Designing a nanobody against DNAJC24

The target is DNAJC24 isoform 5 from Catarrhini, possibly a single domain of it: MMAVEQMPKKDWYSILGADPSANISDLKQKYQKLILMYHPDKQSTDVPAGTVEECVQKFIEIDQAWKILGNEETKREYDLQRCGS

The starting nanobody, numbered sequentially along its chain, is: EVQLVESGGGLVQAGGSLRLFCAASGFTVSDVAIAWLRQAPGKRREWVALILRSGRTYYADSVKDRFTISRDNAKNTVSLQMNSLKPEDTAIYFCARLSLYEGILWGQGTQVTVSS

Predicted structure:
């Protein structure tokens, strides 16, 4: 039996750990907490279970989510596309 | 103003070398973490190398031992020495400042094409 590994769909709200009904102020707080958690300069010698690569990739994903959800126009466009799919 | 500008890209034969430069304006490169990333056609942007404020460096497994990231504080630049280039290294290469409060500042990118 062959397993097909599926890449998870990107859901920018779930990347920020936020409810889709969250306003931009709440989204900003989620973003700021995650950025601090994954910023490479903020990693101690006790690296999270992942690698440095994983932390950098998470940081980039969090920034990408914020570029969409942190602007009212791009968030509106994303929300429309998300609902229509 | 505050910006990053990449240079040094070009066409190179497989096995060859290139050195990319990332010039910073409006901030000091030694005060922040700087990364190199690359994006091949139709693919997601992927991380290549990182230099921390401390000067400590990290590399993606795909480029380890072939690429070297370094910082020149006098010129306010970060560079990426790329040796033993392969066709799969073909991509647009970006430098990025990883900031706690301002997100990621990207350069415009520089094209690297490795022919077989």
């Amino acid at each position: 039996m062959m397993a097909v590994e599926q890449m998870p769909k990107k859901d920018w709200y779930s990347i920020l750990g936020a409810d889709p009904s969250a306003n931009i102020s709440d989204l900003k707080q989620k973003y700021q907490k995650l950025i601090l958690m994954y910023h490479p300069d903020k990693q101690s010698t006790d690296v999270p279970a992942g690698t440095v690569e994983e932390c950098v990739q998470k940081f980039i994903e969090i920034d990408q989510a914020w570029k969409i959800l942190g602007n009212e126009e791009t968030k509106r466009e994303y929300d429309l596309q998300r609902c229509g799919s | 103003e505050v910006q990053l500008v990449e240079s040094g890209g070009g066409l190179v034969q497989a096995g060859g070398s290139l050195r990319l430069f990332c010039a910073a304006s409006g901030f000091t490169v030694s005060d922040v973490a700087i990364a190199w990333l690359r994006q091949a056609p139709g693919k997601r942007r992927e991380w290549v190398a990182l230099i921390l404020r401390s000067g400590r460096t990290y590399y993606a497994d795909s480029v380890k031992d072939r690429f070297t990231i370094s910082r020149d504080n006098a010129k306010n630049t970060v560079s990426l020495q790329m040796n033993s280039l392969k066709p799969e290294d073909t991509a647009i290469y970006f430098c990025a400042r990883l900031s706690l409060y301002e997100g990621i500042l990207w350069g415009q990118g520089t094209q690297v094409t490795v022919s077989s």

All structures and binding changes here are computed predictions, not experimental observations.

1. Problem: Classify the predicted effect of the nanobody mutations R53Y, Y58L, S99D and I104Y on affinity: enhancing, neutral or detrimental? Solution: Strongly detrimental, with no reliable modelled complex. In the starting design, R53 and Y58 in CDR2 meet target D41 and V52 respectively. In CDR3, S99 grazes the target, while I104 lies against target F59, I60 and D63. Tyrosine may crowd that patch, but the mutations cannot be judged separately. The starting design remains the incumbent, our running best.

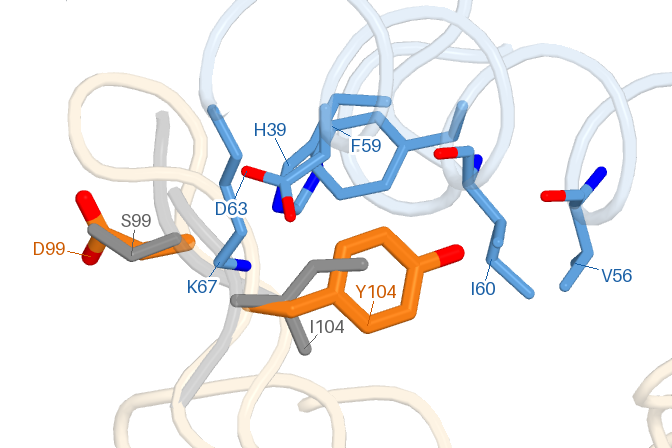
I104Y and S99D laid onto the earlier pose near target H39, F59, I60 and D63, with old side chains gray, new ones orange and target residues blue. Each close-up shows one of several predicted models, with close polar atoms joined by dashes; the text goes by what most predictions agree on, which may be fewer bonds.

2. Problem: Predict the outcome of L98Y on complex formation. Solution: It is predicted to be essentially unaffected, so the incumbent stays. In CDR3, L98 rests on target P40 and F59 and makes a backbone hydrogen bond to target H39. Tyrosine preserves these, adds packing on target H39 and V56, and hydrogen-bonds to the V56 backbone. There seems to be room for a ring, but little reward.

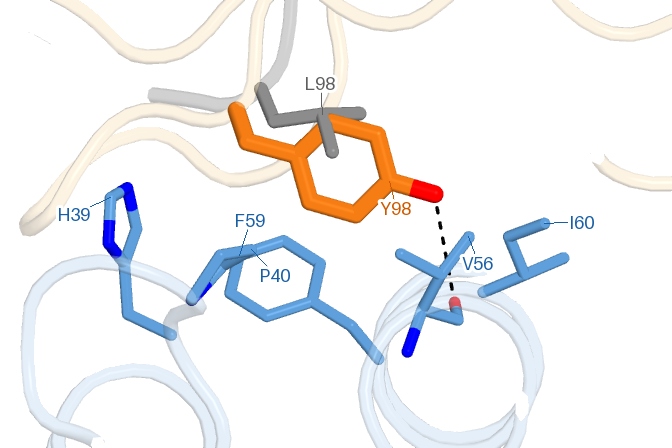
L98Y beside target H39, P40, V56 and F59.

3. Problem: Is G103K expected to increase affinity? Solution: No; a large decrease is expected. G103, in CDR3, only brushes target Y31 and D63, yet lysine leaves the binder without a dependable pose. The loop may need glycine's small size or backbone flexibility, so glycine stays.

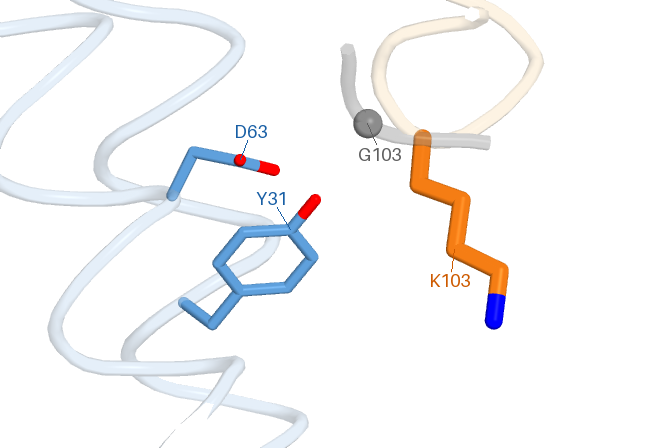
G103K near target Y31 and D63.

4. Problem: How does S99M change predicted affinity? Solution: It probably leaves it unchanged. Binder S99 skims target I35, H39 and F59, and methionine merely skims the latter two. The longer, greasier side chain finds no real packing, and the incumbent holds.

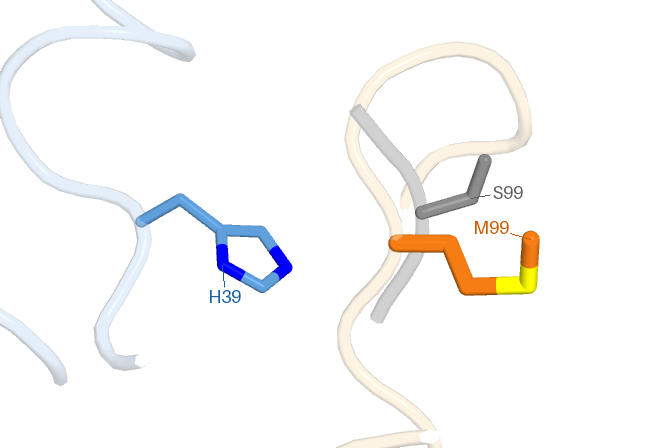
S99M next to target H39.

5. Problem: Is L52H predicted to be enhancing, neutral or detrimental? Solution: Detrimental, so it is dropped. L52, in CDR2, sits against target P40. Histidine retains that contact and adds a hydrogen bond to the P40 backbone, while binder R56 and Y58 bond to the backbone of target T45. These apparent gains do not explain the decline.

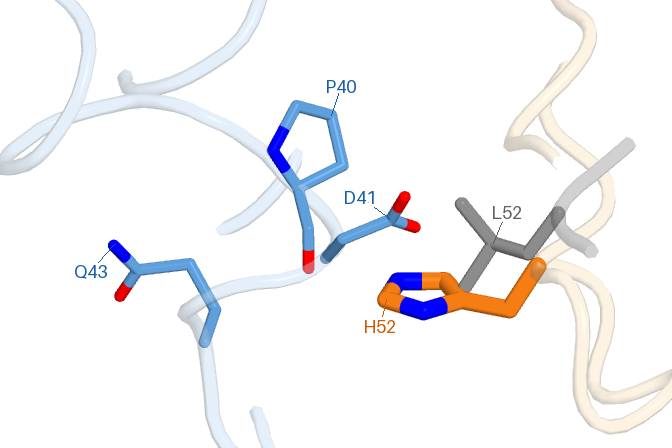
L52H with target P40, D41 and Q43.

6. Problem: What do L52H, L98F, L100I and I104L together do to complex formation? Solution: Little change is predicted. Binder H52 loosens its hold on target P40, while binder A33 settles against that proline. F98 adds packing on target H39 and V56, I100 keeps target L36 and H39 but gives up I35 and K42, and L104 reproduces isoleucine's contacts. Gains and losses may cancel, and the incumbent stays.

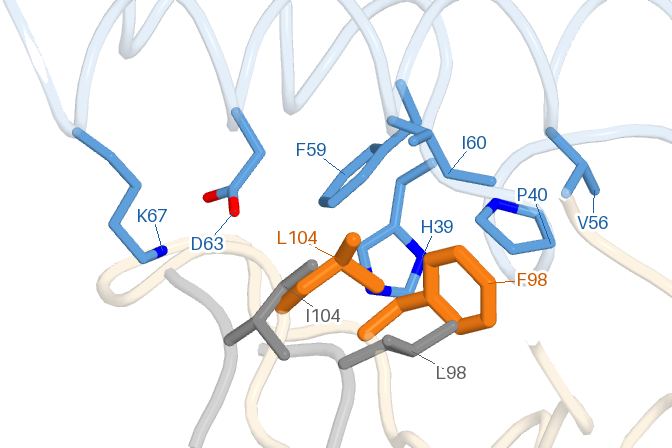
I104L and L98F among target H39, P40, F59, I60 and D63.

7. Problem: Should V32F, A33V, L52M and R53N raise affinity? Solution: No; a decrease is expected, and the binder's placement becomes uncertain. In the incumbent, CDR1 residues V32 and A33 lie at the fringe of target D41, L52 covers target P40, and R53 has a backbone hydrogen bond to D41. Extra CDR1 bulk could crowd this target loop, though no single mutation can be blamed. None is kept.

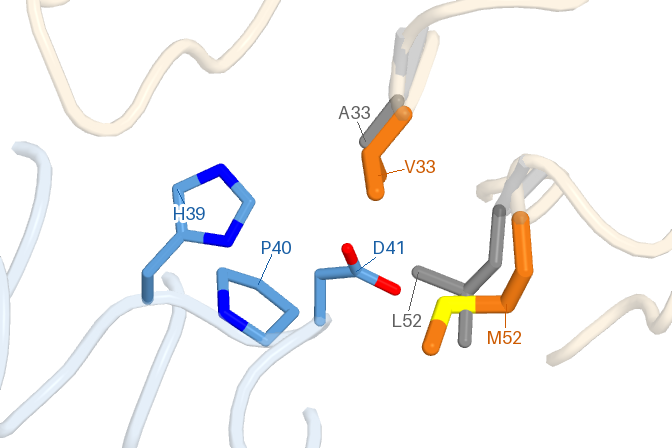
A33V and L52M around target H39, P40 and D41.

8. Problem: How does L98A change predicted affinity? Solution: It probably lowers it sharply, and no convincing complex emerges. Alanine is likely too short to cover target P40 and F59 as leucine does. Since tyrosine is tolerated, the position seems to need a sizeable side chain. Leucine stays.

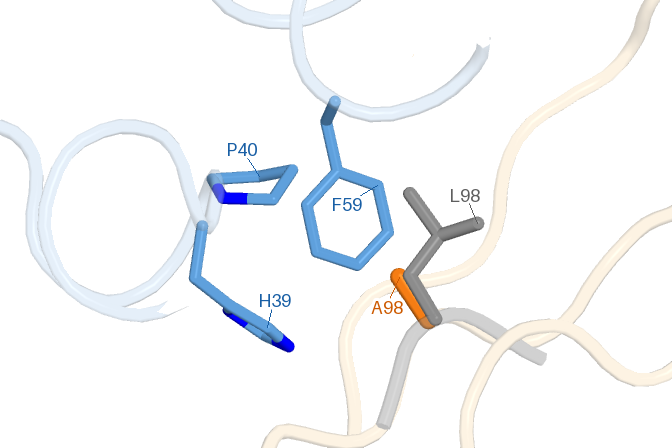
L98A facing target H39, P40 and F59.

9. Problem: Classify the predicted effect of A33G, L52S, R53K and I104L. Solution: Strongly detrimental, with no trustworthy pose, so the set is discarded. Glycine and serine remove nonpolar material near target P40 and D41, which may uncover that loop, and lysine alters another D41 partner. I104L kept its contacts in design 6, making it a less likely culprit, though nothing is isolated here.

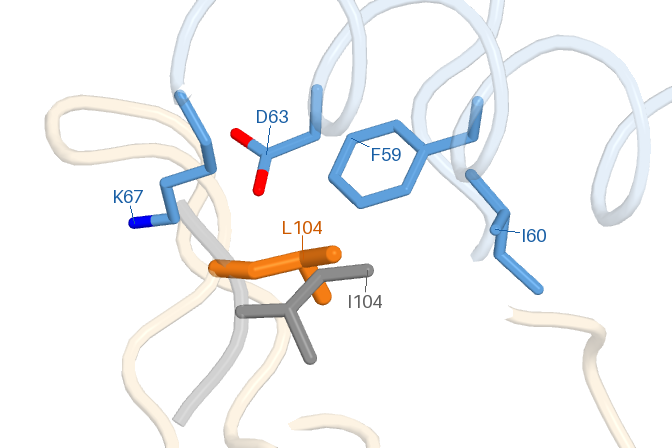
I104L by target F59, I60, D63 and K67.

10. Problem: Predict the outcome of L100V on complex formation. Solution: It is predicted to stay about the same. L100, in CDR3, spans target I35, L36, H39 and K42, whereas the shorter valine reaches only L36 and H39. The outer contacts appear dispensable, but trimming them earns nothing, so the incumbent remains.

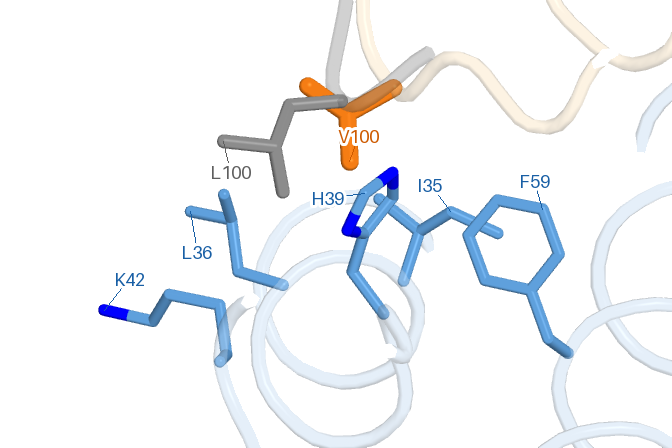
L100V alongside target I35, L36, H39 and K42.

11. Problem: Is I104N expected to increase affinity? Solution: No; a steep drop is expected, and the model cannot place the binder reliably. Isoleucine lies on target F59, I60 and D63, with a backbone hydrogen bond to D63. Asparagine is similar in size but polar, so the likely loss is hydrophobic cover for F59 and I60. It is rejected.

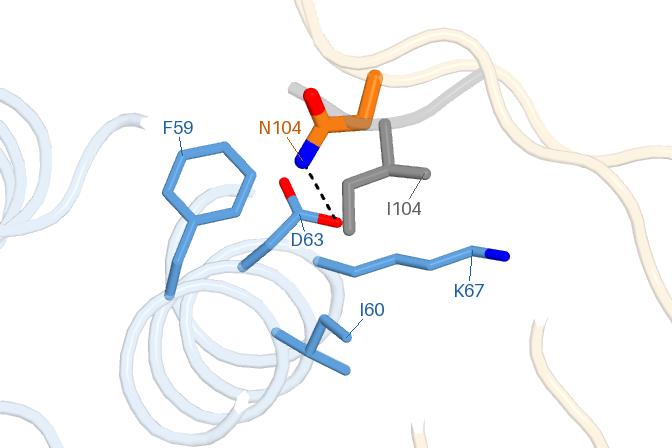
I104N at target F59, I60, D63 and K67.

12. Problem: How does S99D alone change predicted affinity? Solution: It probably raises it, and this design becomes the incumbent. Like serine, aspartate only grazes target I35, H39 and F59, and binder L100 loses its packing on I35, so the contacts do not explain the gain. An effect of charge or loop shape is possible. Design 1 contained this same mutation, showing how a group can hide a useful change.

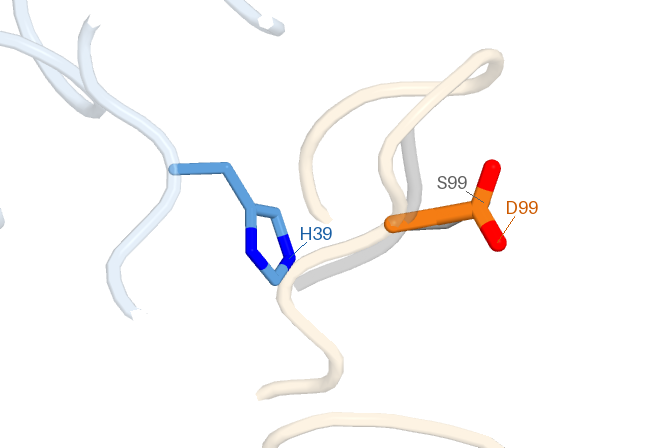
S99D close to target H39.

13. Problem: Are R53K, R56K, Y58F and Y101L jointly predicted to be enhancing, neutral or detrimental? Solution: Detrimental. Binder K53 still holds target D41, and F58 still rests on target V52. However, K56 in CDR2 loses arginine's light touch on target T45 and D46, and L101 in CDR3 loses tyrosine's on target I35. Those marginal contacts may matter, but the cause is unresolved. The S99D incumbent stands.

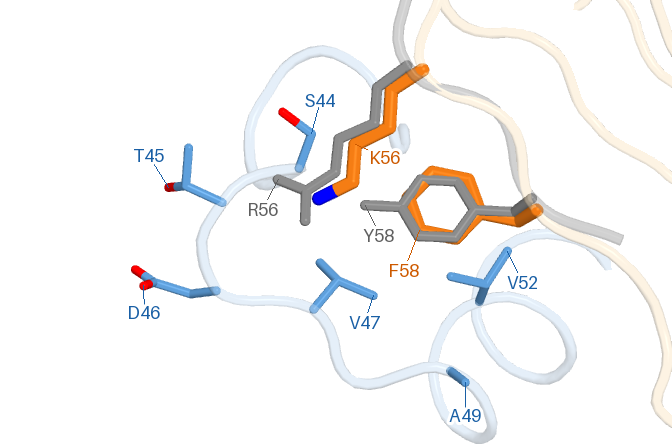
Y58F and R56K near target T45, D46 and V52.

14. Problem: What does L100M do to complex formation? Solution: Complex formation is predicted to be favoured, and M100 joins D99 in the incumbent. Leucine in the preceding incumbent packs against target H39 and K42; methionine reaches L36 and D41 as well. Its long, flexible chain may follow this surface better than branched leucine or valine.

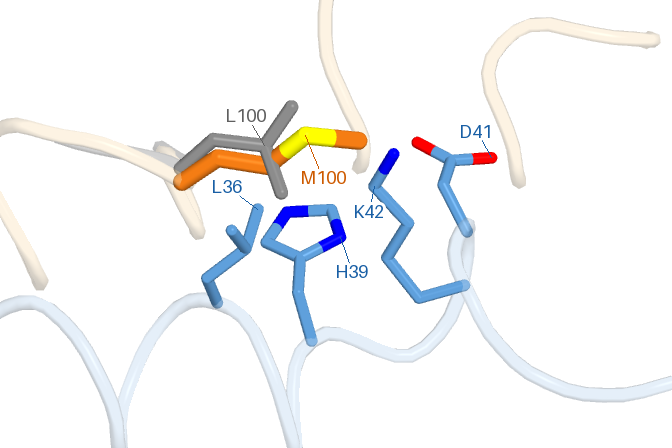
L100M amid target L36, H39, D41 and K42.

15. Problem: Should A33Y, R56H, E102D and I104V increase affinity? Solution: No; a large decrease is expected. Binder Y33 presses onto target H39, P40 and D41 and hydrogen-bonds to D41, while binder L52 loses its packing on P40, and R53 and M100 lose theirs on D41. The ring may be displacing its neighbours. Meanwhile, H56 trades a hydrogen bond to the target T45 backbone for packing, D102 loses glutamate's faint contacts, and V104 adds a backbone bond to target K67. The blame cannot be divided, and the incumbent stays.

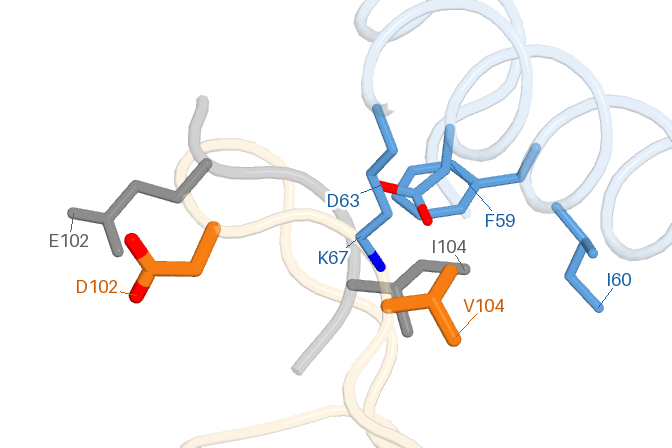
I104V and E102D, with target F59, I60, D63 and K67.

16. Problem: How do V32T, L52K, Y58H and I104V change predicted affinity? Solution: They probably raise it, and all enter the incumbent. Binder V104 keeps isoleucine's contacts and again adds the backbone bond to target K67. K52 stays on target P40 but leaves D41, H58 stays on target V52, and T32 now brushes D41. Binder L37 and L98 gain packing on target I60 and V56 respectively, although R53 loses a salt bridge to D41 and M100 its packing there. A closer fit along the target helix may outweigh those losses, but the credit belongs to the set.

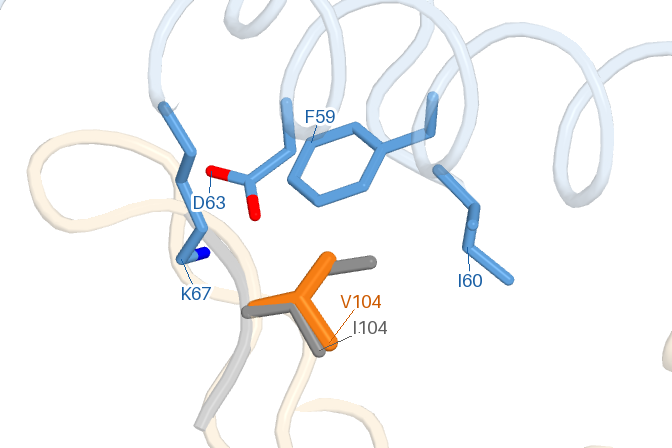
I104V against target F59, I60, D63 and K67.

17. Problem: Classify the predicted effect of G103T. Solution: Detrimental, so glycine remains. Glycine skirts target Y31, I35, F59 and D63; threonine skirts Y31, D63, W66 and K67, and neighbouring binder V104 slips off target I60. Together with G103K, this suggests that a side chain here disturbs how CDR3 sits.

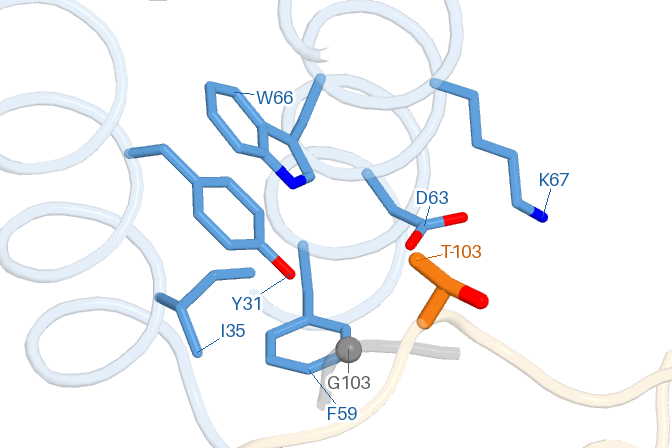
G103T near target Y31, D63, W66 and K67.

18. Problem: Predict the outcome of L98V on complex formation. Solution: It is predicted to be strongly disfavoured, and the incumbent holds. Valine packs on target H39, P40 and F59, but loses target V56 and the backbone bond to H39. Binder K52 also leaves P40. New bonds from binder R53 to target D41 and from M100 to H39 apparently cannot compensate. As with alanine, insufficient reach is a likely cause.

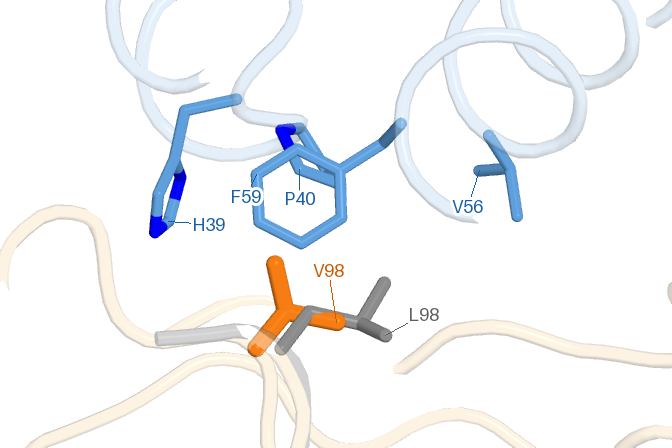
L98V among target H39, P40, V56 and F59.

The best design overall is design 16, carrying V32T, L52K, Y58H, S99D, L100M and I104V. It has a confidently modelled interface and is predicted to bind far better than the start.

Its sequence is: EVQLVESGGGLVQAGGSLRLFCAASGFTVSDTAIAWLRQAPGKRREWVALIKRSGRTHYADSVKDRFTISRDNAKNTVSLQMNSLKPEDTAIYFCARLDMYEGVLWGQGTQVTVSS

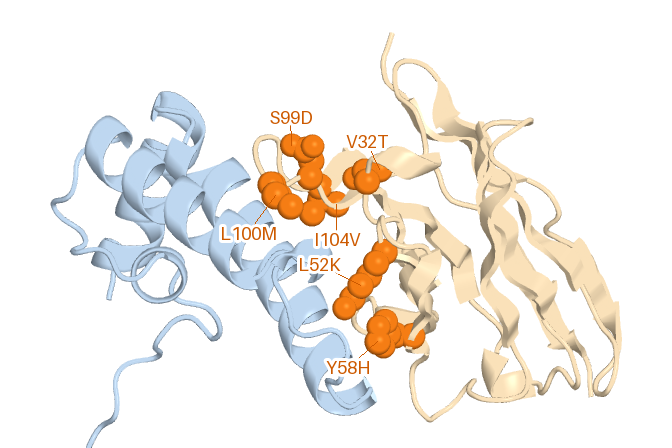
The final complex, with the target pale blue, the binder pale orange and side chains that differ from the start as orange spheres.

So what does this target want? The predictions favour nonpolar cover for the helix bearing target V56, F59 and I60, together with backbone hydrogen bonds to target H39, D41, D63 and K67. Binder position 98 bridges target P40 and that helix, and does best with at least leucine's reach; aromatics are tolerated without gain. Position 104 suits an aliphatic residue such as valine or isoleucine. Methionine is favoured at 100, against target L36, H39 and K42, and aspartate at 99, for reasons the contacts leave open.

Around this core, binder L50 and K52 cover target P40, R53 holds D41, R56 meets T45, and H58 rests on V52. Framework residues contribute too, with W47 on target V52, E53 and V56, and L37 and W106 on target I60.

The predictions argue against shrinking binder position 98, putting polar asparagine at 104, replacing G103, or introducing histidine alone at 52. Keeping A33 and R53 also looks prudent, although their replacements appear only within unfavourable groups.